# Shaping a minibinder against a Coat F domain-containing protein

Target, a Coat F domain-containing protein from Bacillales: MYPYYFYRVNNWGQVLTLLQQSLYAEQMVCSYTSELYHIPETQNLTGLNDMHRQLIPASYHRVTATGSAQRLVNGEQQQTIINTLSACINNAAQRDEAVDKGLQVMEENINAEYKGAVQTAMQWQEYAKAYLSQAKEAVQNMGMAVPDGSGQENGGASYE

Starting binder: MDLEKILESDDELSVEEILEIFFDLVEIVDDLDDDDDEEDKKIIKLSFQVFVKLLKQLKELMKKNKKGTYASFYDFYEKKKKEKEEE

Every structure and outcome here is a computed prediction, not a laboratory measurement.

## Helix 3 and its neighbours

Does Asp30Glu/Phe48Leu/Phe51Met/Leu55His damage the interface? No, predicted binding holds. Glu30 keeps the salt bridge to target Arg95. Leu48 loses target Cys30, Tyr37 and Ile56, but Met51 picks up that cysteine and His55 hydrogen-bonds to target Gln27 and Ser59. Gains may offset losses. The starting binder remains the template, the best design so far, on which the next step builds.

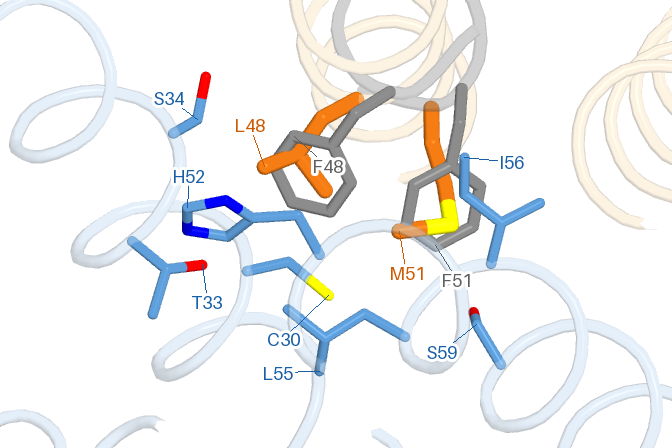
Phe48Leu/Phe51Met near target Cys30, His52 and Ile56, with old side chains gray, new ones orange and target residues blue. Only one of the repeated predictions is pictured each time, with dashes for its possible hydrogen bonds; a bond that most other predictions lack is treated as absent in the text.

Up, down or flat: binding after Lys42Glu? Flat, by prediction. Neither side chain at this helix 3 position steadily touches the target, which probably explains why reversing the charge matters so little.

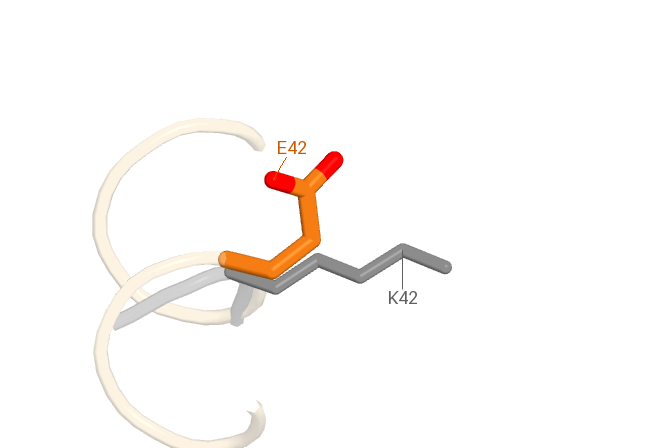
Lys42Glu, with no target residue near enough to draw.

Does Lys45Arg push affinity up or down? Neither direction, the prediction suggests. Both long, positive side chains lie against target Tyr37. Elsewhere, binder Tyr70 loses its hydrogen bond to target Gln20 without evident cost.

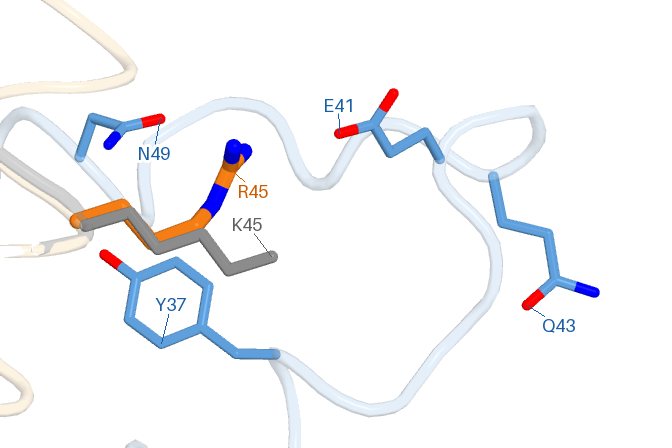
Lys45Arg beside target Tyr37, Glu41, Gln43 and Asn49.

## Across helices 2, 3 and 4

Would you expect Phe22Met/Leu32Ile/Leu55Gln/Ala71Asn to loosen the binder's hold? No, the modelled hold tightens, and this becomes the template. Met22 still meets target Tyr60, while loop residue Ile32 adds packing to its backbone hydrogen bond with target Arg53. Gln55 keeps target Gln27, reaches Cys30 and hydrogen-bonds to Ser59. On helix 4, Asn71 trades contact with target Arg71 for a hydrogen bond to Asn74. The two amides plausibly suit these polar partners, but no single swap can take the credit.

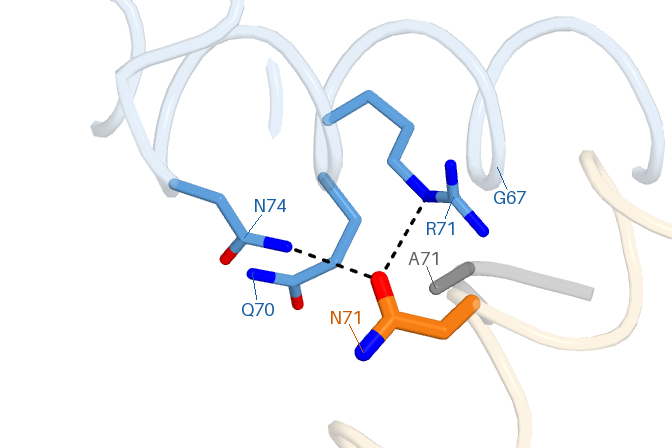
Ala71Asn near target Gln70, Arg71 and Asn74.

Is Leu19Phe harmful or helpful? Harmful to predicted binding. Leu19, on helix 2, only grazes target Tyr60 and Val63, and the larger ring finds no lasting contact. Binder Tyr70 and Phe73 lose target Leu16 and Gly67 respectively, so the bulk may shift helix 4, although that helix also gains contacts.

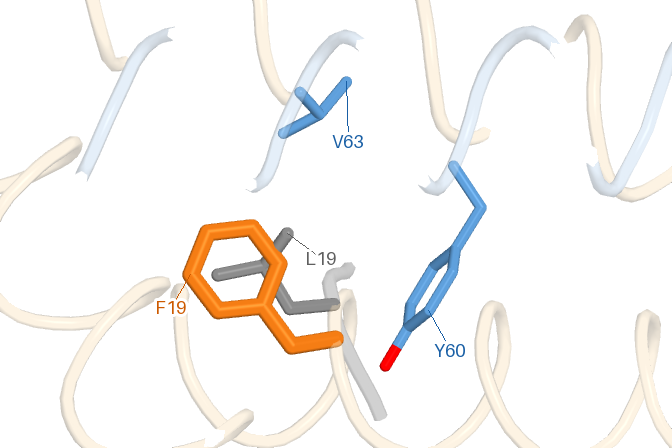
Leu19Phe near target Tyr60 and Val63.

Can you tell whether Val29Met/Phe51Met/Lys66Trp/Asp75Glu damages the interface? It does: binding is expected to suffer. Met29 adds target Ile56, Met51 keeps the old ring's partners, and Trp66 engages target Gln20 and Gln70. However, Glu75 loses the salt bridge to target Arg71 despite keeping the negative charge. That loss is a plausible cause, though this step does not isolate it.

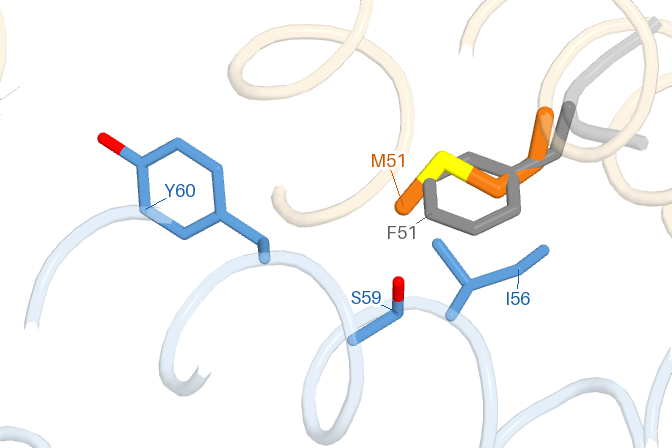
Phe51Met beside target Ile56, Ser59 and Tyr60.

Up, down or flat after Met22Ile/Asp30Ser/Lys67Glu/Asn71Ser? Computed binding is flat, so the template stays. Ile22 keeps target Tyr60, while Ser30 gives up the salt bridge to target Arg95. Ser71 drops the hydrogen bond to target Asn74, but Glu67 supplies one, perhaps compensating. In this combination, the salt bridge appears dispensable.

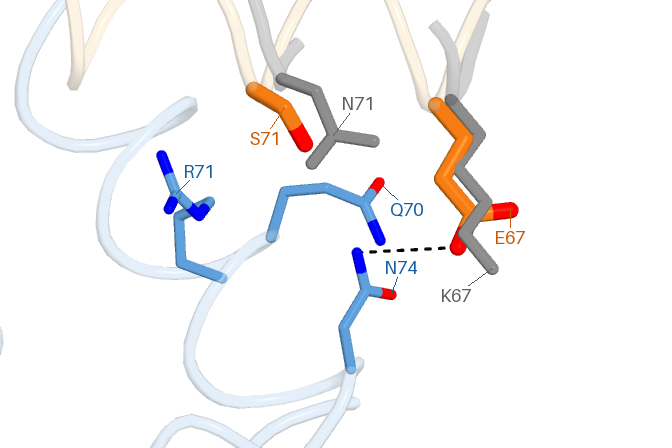
Lys67Glu/Asn71Ser near target Gln70, Arg71 and Asn74.

## The loop and the aromatic contacts

In your opinion, does Asp35Pro push affinity up or down? Up, as modelled, and the swap joins the template. Asp35, in the loop between helices 2 and 3, has no stable partner, whereas proline nestles against target Asn49, Asp50 and Arg53. Its ring restricts the backbone and may steady the loop in a useful shape. Removing a negative charge near target Asp50 could also help.

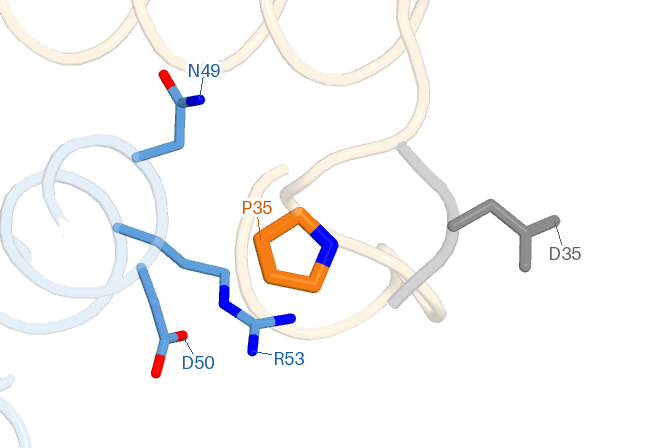
Asp35Pro near target Asn49, Asp50 and Arg53, with the old binder laid onto the new pose.

Should Phe48Val/Gln55Tyr/Lys67Gly/Lys84Ser loosen the hold? Yes, the predicted hold loosens sharply. Phe48 spans target Cys30, Ser34, His52 and Leu55, while the small valine reaches only His52. Tyr55 gains target Leu23 but loses Cys30 and the hydrogen bond to Ser59. Gly67 and Ser84 replace lysines with little or no target contact, though glycine can destabilize a helix. Thinner packing along helix 3 is a reasonable suspect.

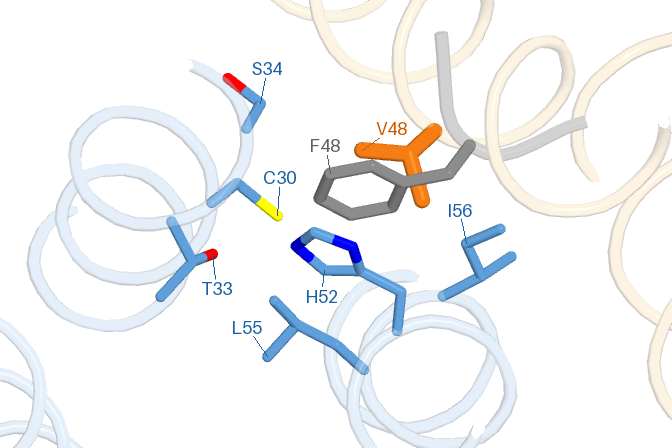
Phe48Val among target Cys30, Ser34, His52 and Leu55.

Is Leu25Met/Pro35Met/Tyr70Ser/Tyr77Phe harmful or helpful? Harmful, the prediction says. Tyr70 covers target Leu16, Gln20, Thr66 and Gln70 and hydrogen-bonds to Gln20; serine retains only Gln70. Phe77, lacking a hydroxyl, loses the hydrogen bond to target Thr84 and contact with Tyr159. Met25 stays peripheral, and Met35 keeps proline's partners without its rigidity. Either tyrosine, or the proline, could be what is missed.

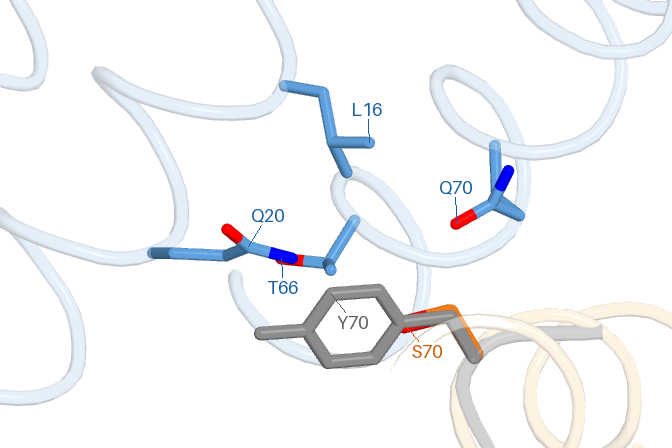
Tyr70Ser near target Leu16, Gln20, Thr66 and Gln70.

## Along helices 3 and 4

Does Lys67Leu damage the interface? Yes, computed binding suffers. Lys67 merely brushes target Gln70 and Asn74, and leucine makes firmer contact with Gln70, so the contacts do not explain the decline. A hydrophobic side chain may be ill suited to this polar patch.

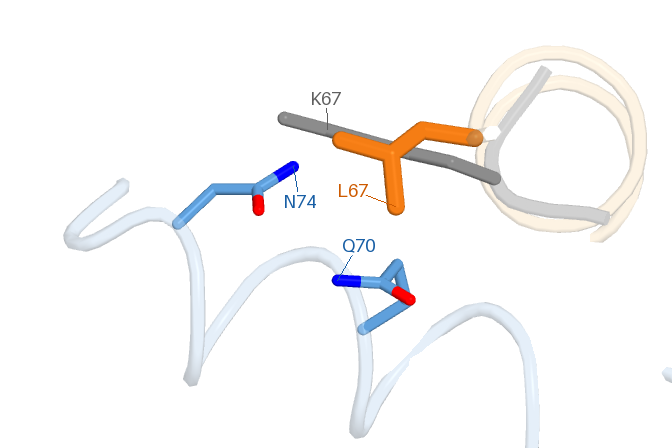
Lys67Leu beside target Gln70 and Asn74.

Up, down or flat: binding after Asp33Ala/Phe48Ile/Gln49His/Tyr70Arg? Flat, as predicted. Ala33 loses a glancing contact with target Arg53. Ile48 keeps target His52 and exchanges its other partners for Tyr37 and Ile56, while His49 adds hydrogen bonds to target His38 and the Ser34 backbone, possibly offsetting the lost ring. Arg70 is long enough to preserve most of tyrosine's contacts, including the hydrogen bond to target Gln20.

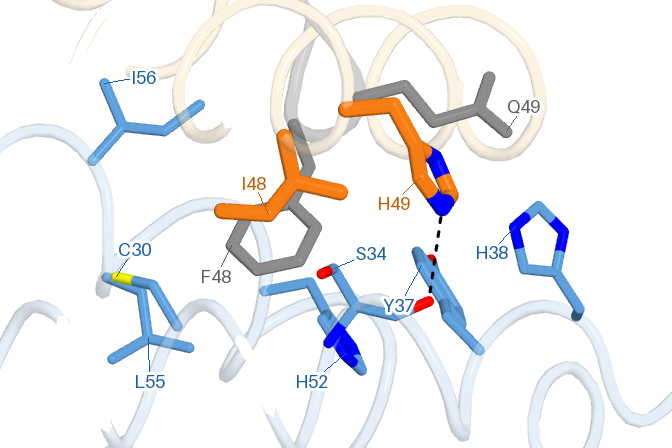
Phe48Ile/Gln49His near target Ser34, Tyr37, His38 and His52.

Which way does Lys45Trp push affinity? Neither way, in the prediction. Tryptophan rests on target Tyr37 as lysine does and finds no new partner. Together with the earlier arginine, this suggests a tolerant position.

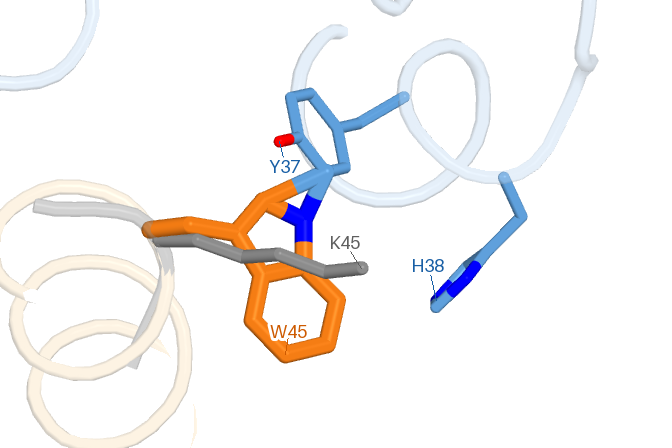
Lys45Trp beside target Tyr37 and His38.

Would you expect Phe51Leu/Lys67Glu/Asn71Leu/Phe73Ala to loosen the hold? No, the modelled hold is about the same, and the template stands. Leu51 keeps target Ile56 and Ser59, and Glu67 skims target Gln70. Leu71 exchanges the hydrogen bond to target Asn74 for packing against Gln70 and Arg71, plus a backbone hydrogen bond to the latter. Ala73 loses target Gly67 but keeps Val63, so a ring there seems optional in this setting.

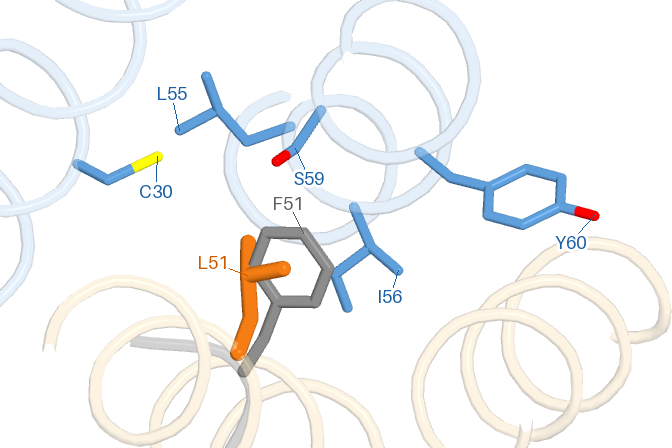
Phe51Leu near target Ile56, Ser59 and Tyr60.

## Facing the target helix from Asn49 to Tyr60

Is Asp30Leu/Pro35Tyr/Lys41Tyr/Lys80Arg harmful or helpful? Very harmful to predicted binding. Leu30 replaces a salt bridge with packing against target Pro57 and Arg95. Tyr35 keeps proline's partners and hydrogen-bonds to target Asp50, Tyr41 adds target Tyr37, and position 80 stays out of contact. Meanwhile, binder Met22 loses target Tyr60 and binder Ile44 loses target His52. Losing the salt bridge is tolerated in an earlier step, so added bulk or a looser loop may be unseating the binder.

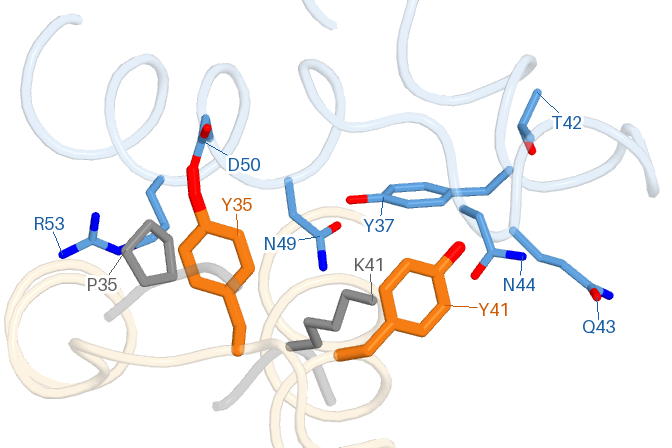
Pro35Tyr/Lys41Tyr near target Tyr37, Asn49, Asp50 and Arg53.

Does Phe51Leu alone damage the interface? No, binding is expected to hold. Leucine loses target Ser59 but still covers Ile56, and that hydrophobic contact may be all this position needs. The template is unchanged.

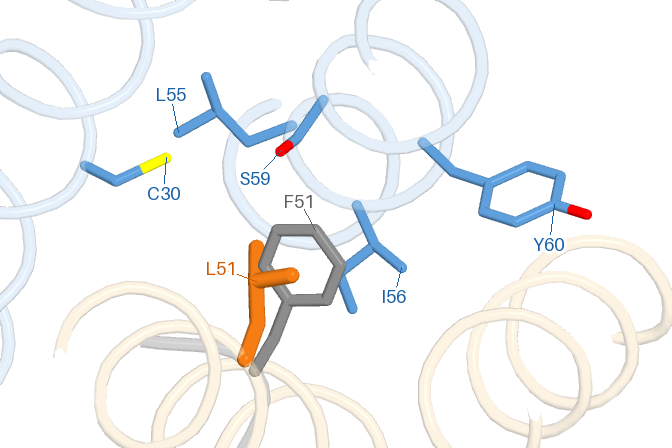
Phe51Leu among target Cys30, Leu55, Ile56 and Ser59.

## The whole interface

The best design overall carries Phe22Met/Leu32Ile/Asp35Pro/Leu55Gln/Ala71Asn: MDLEKILESDDELSVEEILEIMFDLVEIVDDIDDPDDEEDKKIIKLSFQVFVKLQKQLKELMKKNKKGTYNSFYDFYEKKKKEKEEE

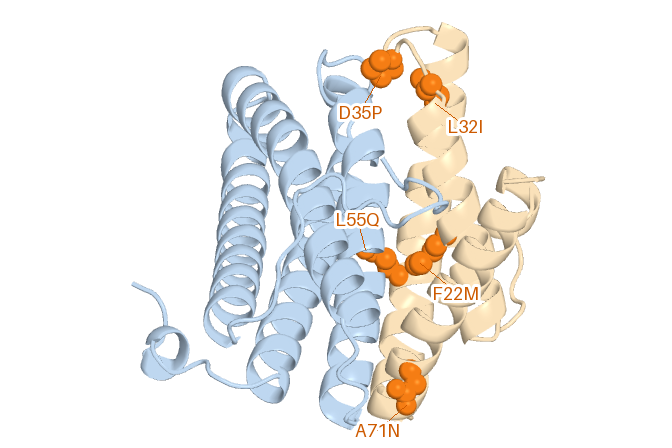
The final complex, with the target pale blue, the binder pale orange and side chains that differ from the start as orange spheres.

The predictions favor hydrophobic side chains at binder positions 22, 23, 26 and 51 over target Ile56 and Tyr60, with a bulky one at 48 against target His52. In the loop they favor Pro35, the only swap that helps on its own. Polar contacts surround this core: Gln55 with target Ser59, Tyr70 or a similarly long hydrogen-bonding residue with target Gln20, Asp75 with target Arg71, and Tyr77 with target Thr84. Support for these comes from grouped swaps, while binder Phe23, Val26, Ile44 and Tyr74 make contacts but are never varied.

Binder positions 42, 45 and 51 tolerate the single swaps tried. The predictions disfavor phenylalanine at 19 and leucine at 67 and, less certainly, valine at 48, serine at 70, glutamate at 75 and large replacements for Pro35. Extra contacts alone do not reliably improve predicted binding.